# Side-chain chemistry at a nanobody interface with ribosomal protein L38e

A surface of carboxylates, amides and exposed backbone is already well served by water, so a binder must replace the hydrogen bonds it displaces while finding what nonpolar contact it can. This is the problem posed by the site considered here on 50S ribosomal protein L38e from Candidatus Bathyarchaeota archaeon. The binder is a 114-residue nanobody (VHH).

Target sequence: MLLVSGTCKITRTYYLAPVQMRRLEIYGMPKQVFDTEEFLALAEDAISCIIKKNDGQTKLKLRTNRYLYTIVMDSAEAKTVLGKIQCPTEEI

Starting nanobody: DVQLQESGGGLVQAGGSLRLSCAASGSILSMYLAGWWRQAPGKEREFVARIRGGTTTRLADSVKGRFTISIDSAENTLALQMNRLKPEDTAVYYCFANSDDQYWGQGTQVTVSS

Structure prediction before any mutation:
């Protein structure tokens, strides 16, 4: 368990254009997912999925109406998972 | 590679019906997922309906009870029956299918006038 960026002090961004800025700040904080079946369930409501491949591992980022979810898995497993999601995907 | 082509879009009065079809160059029944997304002007693309394994359907809440998704195996097409159309249903409708990769059609315009 590590103390990472995204701690409580970031949540205090209530400045100019507060509704839009507040929504963007909340949305920008990713939630890490470790279970593939949980990820697939979240993907049922996803708007889009970003794919980033690094050295045989793949990070998938699901954008939903409220949160950004991330999962890291082997690239072979990622290929299988990507065939099961219904949202648009984009590889970066 | 699979090619997808939508048809059946057009202009219809509110309360009317349209049936969209998506023809596939490969077997639509062999796809893990097939379905429809739509995009209205100035909005992000939104989910409409999908069918998994040719049998298990899910529809967006905004279209439940009005839209039906189905596969016509004889014609090798994915269909979206749209009833009781509302002006809010106006959008470009995109067919998609997943197998070894994700495939998308070019889209068909649906316009619902009041």

All structures and binding effects are computed estimates that await experimental confirmation. Numbering is sequential along each chain and follows no antibody scheme.

In the starting model, Arg50, Arg52 and Arg58 of the binder's CDR2 face an acidic patch formed by target Glu44 and Asp45. Binder Tyr32, Leu33, Trp37, Phe47, Phe96, Asn98, Gln102 and Trp104 line the target segment from Gly83 to Thr89. The binder's own Glu44 pairs with target Arg63. Each mutant is built on and compared with the running best, initially the starting design, and all replacements refer to the binder.

## CDR2 and the acidic patch

In comparison to the running best, the binder carrying p.Arg50Tyr/p.Phe96Leu shows a large predicted loss of affinity. Arg50 ordinarily forms a salt bridge with target Glu44 and a hydrogen bond to target Gln86, against which binder Phe96 also rests. Tyrosine removes the charge and leucine the aromatic face. Either could matter, but the mutant yields no reliable pose to examine.

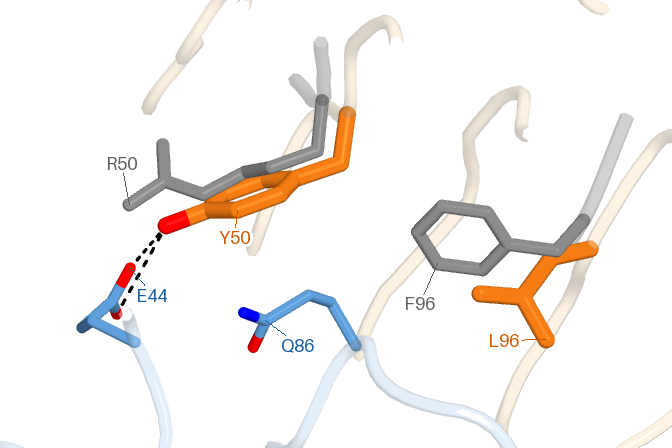
The p.Arg50Tyr/p.Phe96Leu replacements, with old side chains in gray, new ones in orange, and target Glu44 and Gln86 in blue. Dashes in these pictures mark polar contacts in a single prediction; the description keeps to bonds found in a majority of the models.

With p.Arg50Lys/p.Asp100Glu installed, the nanobody is predicted to be a far inferior binder. Its placement becomes uncertain. Asp100 in CDR3 only grazes target Lys79, so suspicion falls on position 50, where lysine keeps the charge but may not bridge target Glu44 and Gln86 as a branched guanidinium group can.

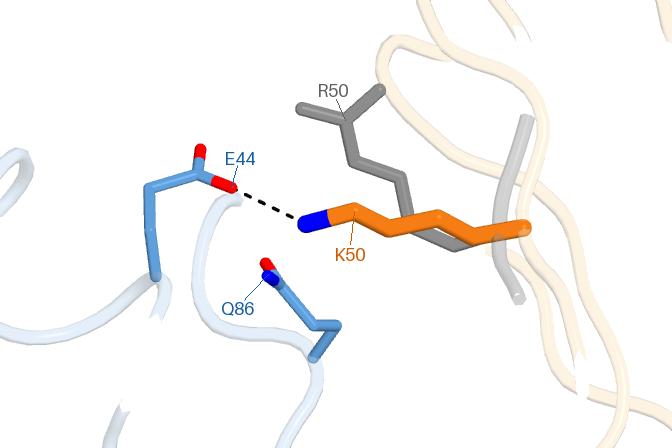
The p.Arg50Lys replacement beside target Glu44 and Gln86.

The p.Gly53Arg mutant is, by prediction, probably indistinguishable from the running best. Neither residue at this CDR2 position makes lasting contact with the target, which suggests that the added charge finds no partner. Binder Arg52 gains a hydrogen bond to the backbone of target Lys84 without evident benefit, and the replacement is not kept.

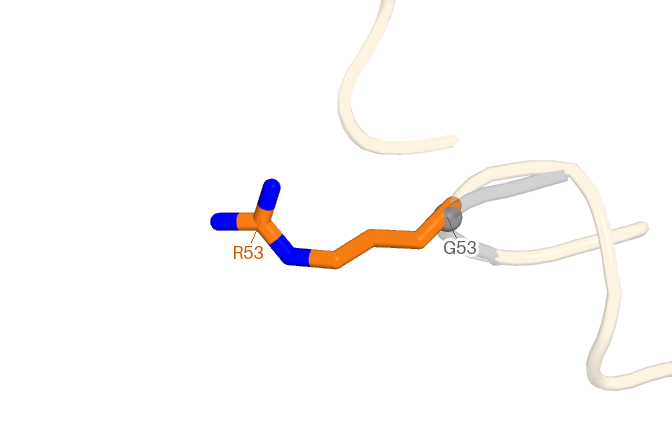
The p.Gly53Arg replacement, with the old binder laid onto the new pose and no target residue near enough to draw.

When p.Leu33Met/p.Arg58Tyr enters the binder, computed affinity falls sharply. Leu33 in CDR1 normally lies against target Lys84, Ile85 and Gln86, while Arg58 pairs with both target carboxylates and donates a hydrogen bond to the Glu44 backbone. No dependable complex emerges. Tyrosine cannot supply those salt bridges, although the more flexible methionine may share the blame.

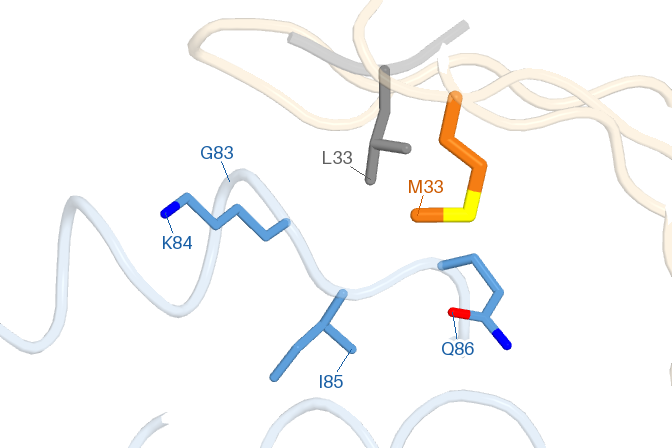
The p.Leu33Met replacement beside target Gly83, Lys84, Ile85 and Gln86.

The p.Arg58Gln/p.Phe96Val mutant is expected to bind less avidly than the running best. Gln58 merely brushes target Glu44, and both salt bridges disappear, whereas Val96 still meets target Gln86. Binder Trp37 leaves target Ile47 and trades its bond to the Gln86 backbone for one to the side chain, and binder Phe47 loses Gln86. New contacts from binder Arg45 to target Pro88 and from binder Arg50 to the target Glu44 backbone apparently do not compensate.

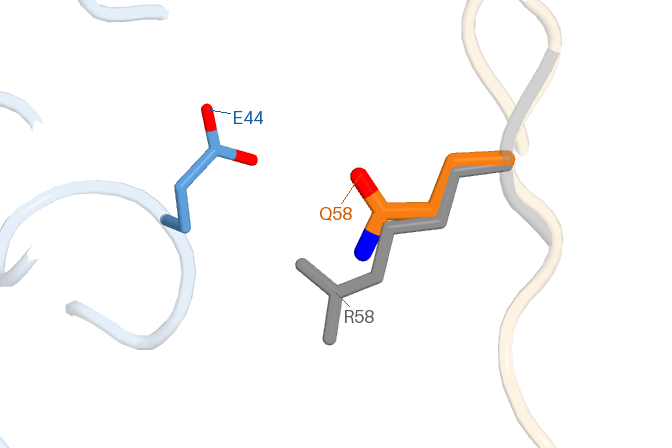
The p.Arg58Gln replacement near target Glu44, with the old binder laid onto the new pose.

Relative to the running best, the binder carrying p.Arg58Asn shows a large loss of modelled affinity. This single replacement isolates position 58. Although the new pose is unresolved, a short neutral amide presumably lacks both the reach and the charge to engage target Glu44 and Asp45.

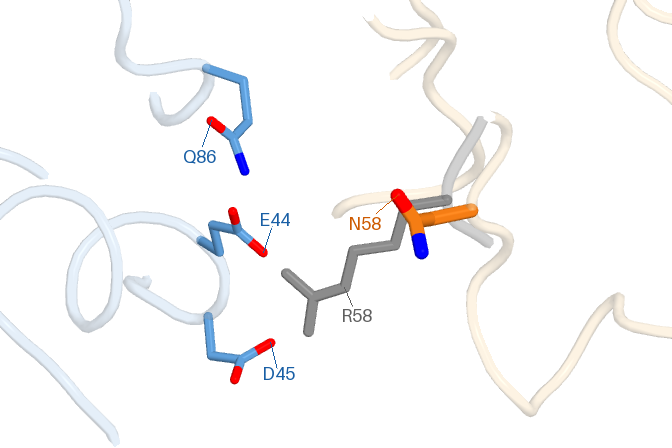
The p.Arg58Asn replacement beside target Glu44, Asp45 and Gln86.

## CDR1 and the end of the target helix

With p.Tyr32Arg/p.Leu33Phe installed, the nanobody is expected to prove a much poorer binder. Both original residues lean on target Lys84, and the mutant cannot be placed with confidence. Arginine would bring like charge near that lysine, while phenylalanine may crowd the neighboring backbone.

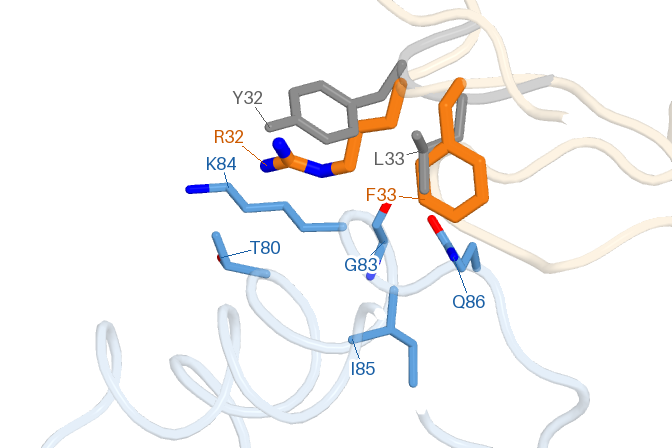
The p.Tyr32Arg/p.Leu33Phe mutant laid onto the earlier pose, beside target Thr80 and Gly83 to Gln86.

For p.Leu33Phe/p.Asp100Glu, the prediction is looser binding than that of the running best. Again there is no trustworthy pose. Lengthening a peripheral acid is a modest change, so a rigid ring in place of leucine against target Lys84 to Gln86 is the likelier cause, though it is not isolated.

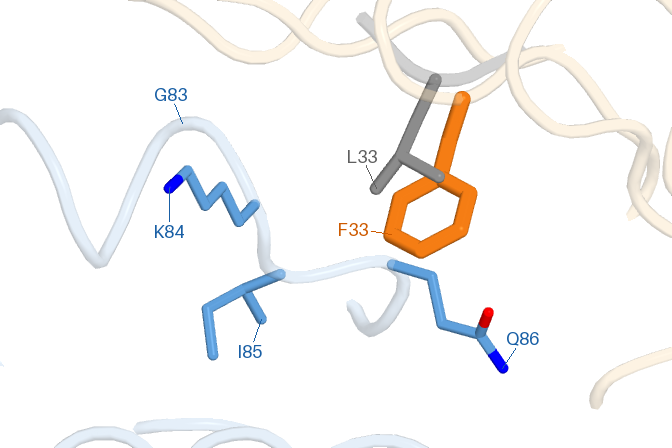
The p.Leu33Phe replacement beside target Gly83 to Gln86.

When p.Ala34Val/p.Thr55Arg is introduced, predicted affinity holds. Neither position 34 in CDR1 nor position 55 in CDR2 steadily touches the target before or after. Binder Asn98 gains a hydrogen bond to the target Leu82 backbone and binder Gln102 settles against target Thr89, but the starting design remains the running best.

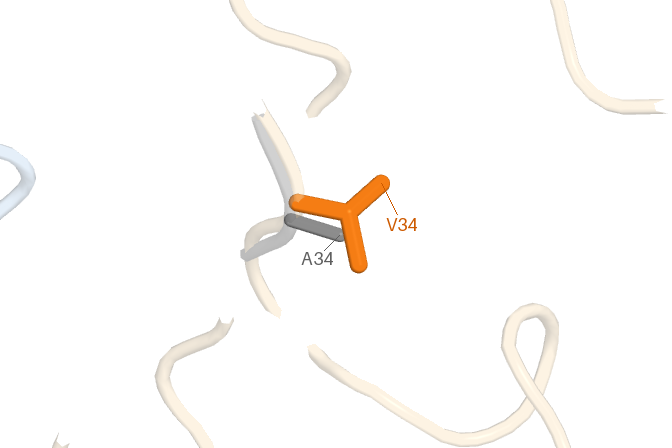
The p.Ala34Val replacement, with no target residue close enough to draw.

The p.Leu33Phe/p.Phe96Val mutant is predicted to bind far less avidly than the running best. Both original side chains touch target Gln86, and enlarging one while shrinking the other leaves no credible pose. All three mutants containing Phe33 lose ground, which implicates the ring, although each has a second replacement.

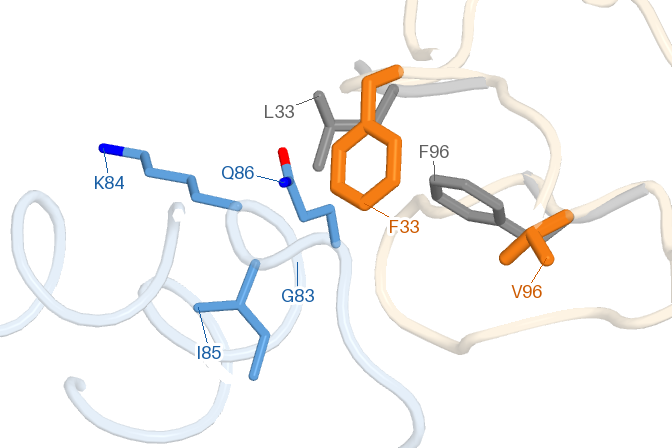
The p.Leu33Phe/p.Phe96Val mutant laid onto the earlier pose, beside target Gly83 to Gln86.

## The CDR2 salt bridges and the CDR3 rim

Compared with the running best, the binder carrying p.Arg50His/p.Ser99Ala shows a computed loss of affinity. His50 keeps the hydrogen bond to target Gln86 but gives up the salt bridge to target Glu44, and binder Trp37 parts from target Ile47. Position 99 only skims target Gly83 in either form. The loss therefore plausibly reflects the shorter, largely neutral histidine.

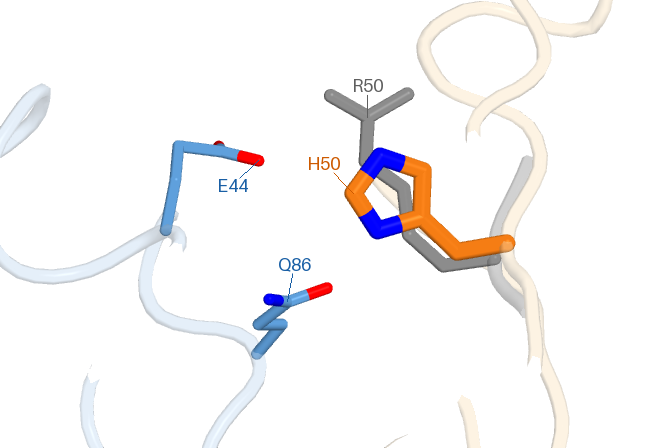
The p.Arg50His replacement beside target Glu44 and Gln86.

With p.Arg50Lys/p.Arg58Lys installed, the nanobody is modelled as a markedly inferior binder. Both positions facing target Glu44 stay positive, yet the complex is no longer well defined. Charge alone thus appears insufficient, and at least one position seems to need the shape or hydrogen bonding of arginine.

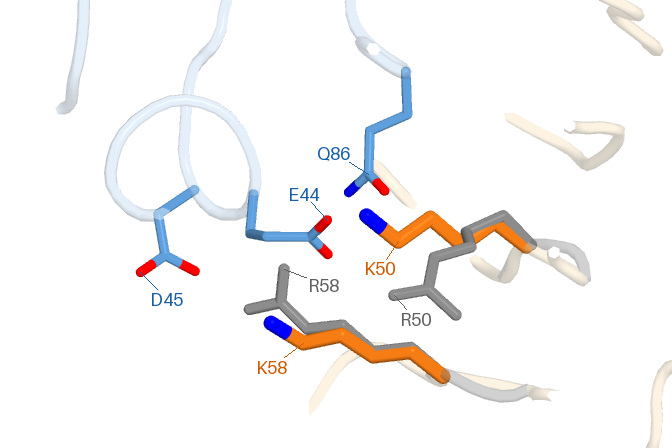
The p.Arg50Lys/p.Arg58Lys mutant laid onto the earlier pose, beside target Glu44, Asp45 and Gln86.

The p.Asp100Gly mutant is computed to be tighter than the running best. A glancing contact with target Lys79 becomes one with target Gly83, and the pose shifts. Binder Arg52 and Asn98 gain hydrogen bonds to the backbones of target Lys84 and Leu82, respectively, and binder Gln102 closes onto target Thr89. Glycine may let CDR3 relax, but these same contacts also appear in neutral mutants and do not fully explain the gain. The replacement is carried forward.

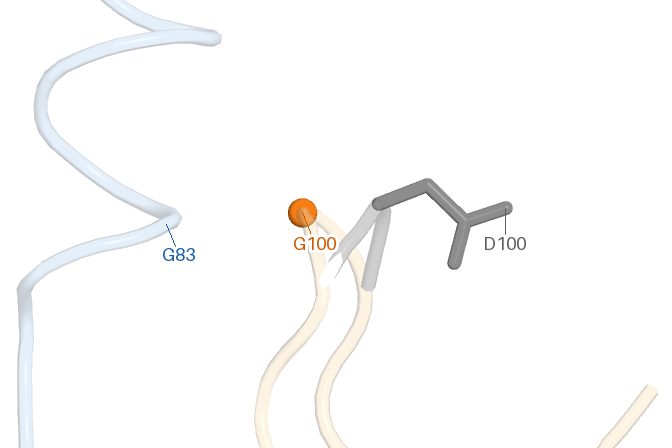
The p.Asp100Gly replacement beside target Gly83.

When p.Ala34Val/p.Arg58Lys is added, predicted affinity rises, and both replacements join the running best. Lys58 loses arginine's packing against target Glu44 but retains the backbone hydrogen bond and both salt bridges, while Val34 makes no steady contact. Binder Tyr32 gains contact with target Lys84, binder Arg52 loses its bond to that residue's backbone, and binder Phe47 leaves target Gln86. These exchanges give no clear reason for the gain. The tolerance of Lys58 does, however, point to Lys50 as the liability in the double-lysine mutant.

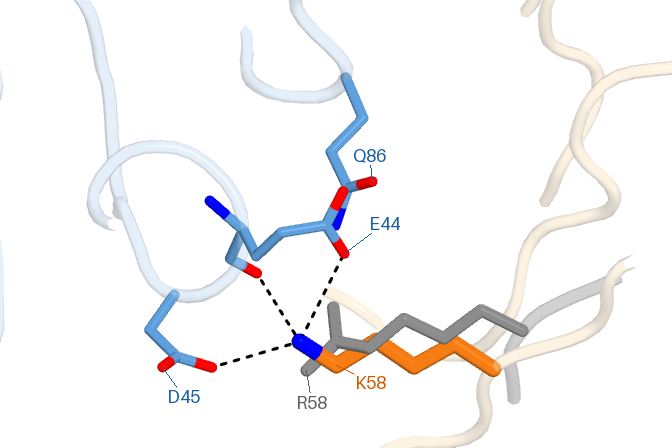
The p.Arg58Lys replacement beside target Glu44, Asp45 and Gln86.

The p.Arg50Lys/p.Gly100Arg mutant is expected to bind much less avidly than the running best. It alters the bridge between target Glu44 and Gln86 and adds bulk near target Gly83, and its pose is unreliable. The effects cannot be separated, but Lys50 now accompanies a large loss in three different combinations.

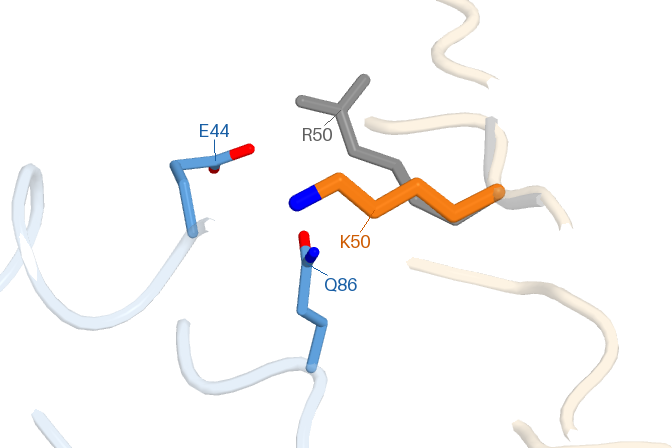
The p.Arg50Lys replacement near target Glu44 and Gln86, with the mutant laid onto the earlier pose.

Against the running best, the binder carrying p.Tyr32Ser/p.Lys58Gln shows a steep predicted loss of affinity. Serine removes the ring lying on target Lys84, and glutamine removes the charge facing target Glu44 and Asp45. No firm pose results, but the outcome agrees with those of the other neutral residues at position 58.

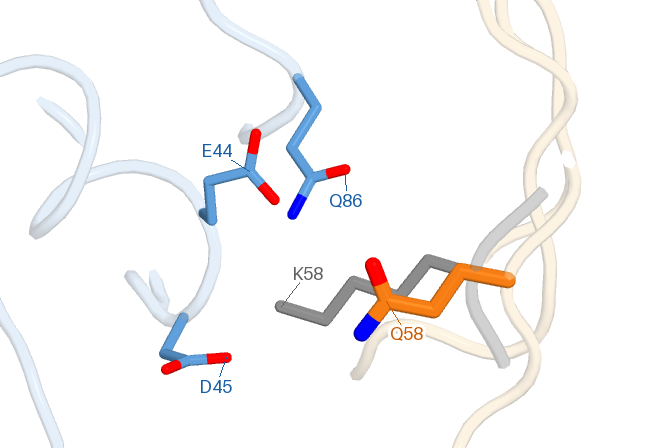
The p.Lys58Gln replacement beside target Glu44, Asp45 and Gln86.

## Packing around target Gln86

With p.Phe96Trp installed, the nanobody is predicted to prove a far weaker binder. The larger CDR3 ring reaches target Cys87 as well as Gln86, and binder Arg50 gains contacts with target Gln86 and the Glu44 backbone. However, framework Trp37 loses its packing and backbone hydrogen bond at target Gln86, and binder Leu33 leaves target Lys84. The indole seems to win contact at the expense of more valuable neighboring interactions.

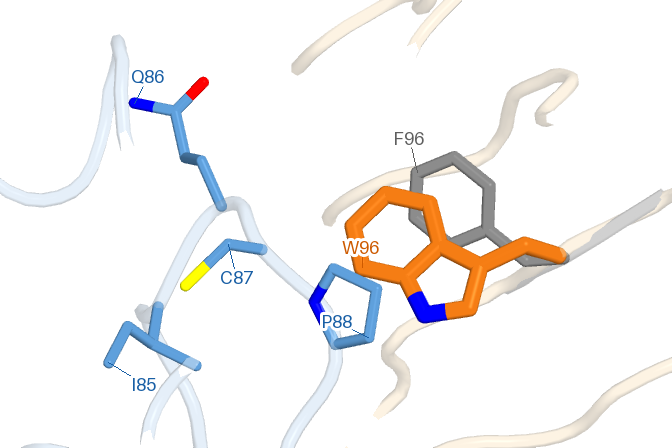
The p.Phe96Trp replacement near target Ile85 to Pro88, with the old binder laid onto the new pose.

For p.Leu33Ile/p.Thr55Gly, the prediction is tighter binding than that of the running best, and both replacements are kept. Leu33 at this stage touches target Lys84 and Gln86, whereas Ile33 also reaches Ile85. Binder Arg52 gains hydrogen bonds to target Gln86 and the Lys84 backbone, and binder Tyr32 moves from target Lys84 to Gly83. Position 55 still has no steady contact. A better fit of the β-branched isoleucine, a more pliable CDR2, or both could be responsible.

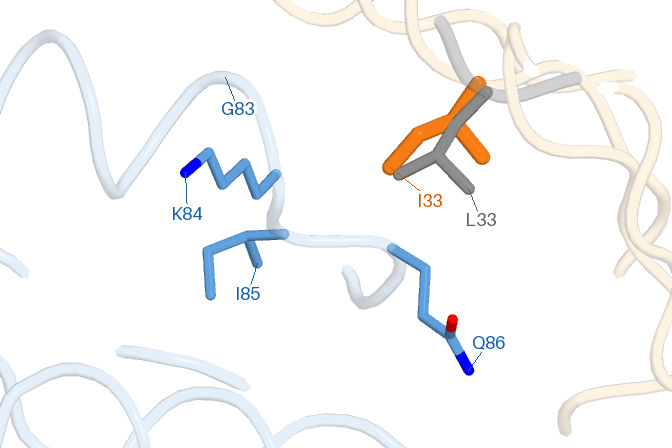
The p.Leu33Ile replacement beside target Gly83 to Gln86.

When p.Ile33Asn is introduced, modelled affinity falls steeply. Asparagine exchanges packing along target Lys84 to Gln86 for hydrogen bonds to the Lys84 and Ile85 backbone. Binder Tyr32 regains target Lys84, while binder Arg52 loses its bond there. The new hydrogen bonds probably fail to repay the lost nonpolar contact and the cost of stripping water from the amide, and the replacement is discarded.

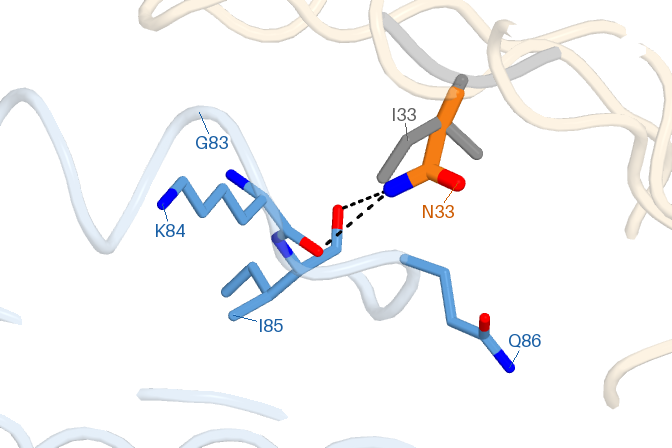
The p.Ile33Asn replacement beside target Gly83 to Gln86.

## The interface as a whole

The best design overall carries p.Leu33Ile/p.Ala34Val/p.Thr55Gly/p.Arg58Lys/p.Asp100Gly. It is predicted to bind far better than the starting nanobody, and its interface is modelled with confidence.

Final nanobody: DVQLQESGGGLVQAGGSLRLSCAASGSILSMYIVGWWRQAPGKEREFVARIRGGGTTKLADSVKGRFTISIDSAENTLALQMNRLKPEDTAVYYCFANSGDQYWGQGTQVTVSS

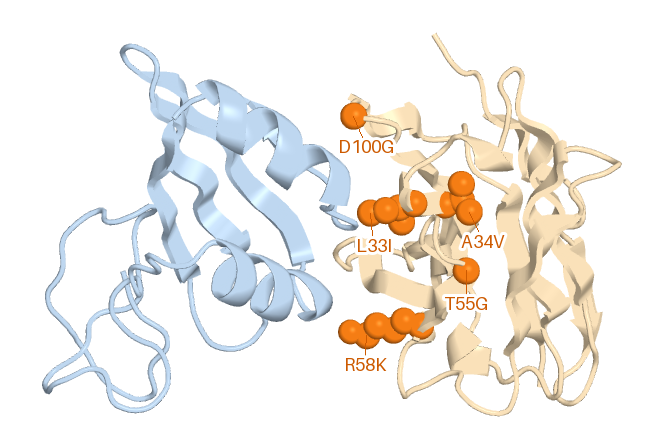
The final complex, with the target in pale blue, the binder in pale orange, and side chains that differ from the start as orange spheres.

The predictions favor long cationic side chains against target Glu44 and Asp45. At binder position 50 they favor arginine, since every mutant replacing it fares worse, albeit always with a second replacement. Position 58 accepts arginine or lysine, and Arg52 adds a further salt bridge. Around target Gln86, they favor nonpolar residues of moderate size, namely isoleucine or leucine at binder position 33 and phenylalanine at 96.

Binder Trp37, Asn98 and Gln102 satisfy the target's exposed backbone, binder Trp104 covers target Pro88, and binder Glu44 pairs with target Arg63, although none of these is tested by replacement. At the rim, glycine is favored at position 100 and is compatible with improvement at 55, as is valine at 34. The predictions disfavor neutral residues at 58, a polar amide or probably an aromatic ring at 33, and tryptophan at 96, even where such a residue makes new contacts of its own.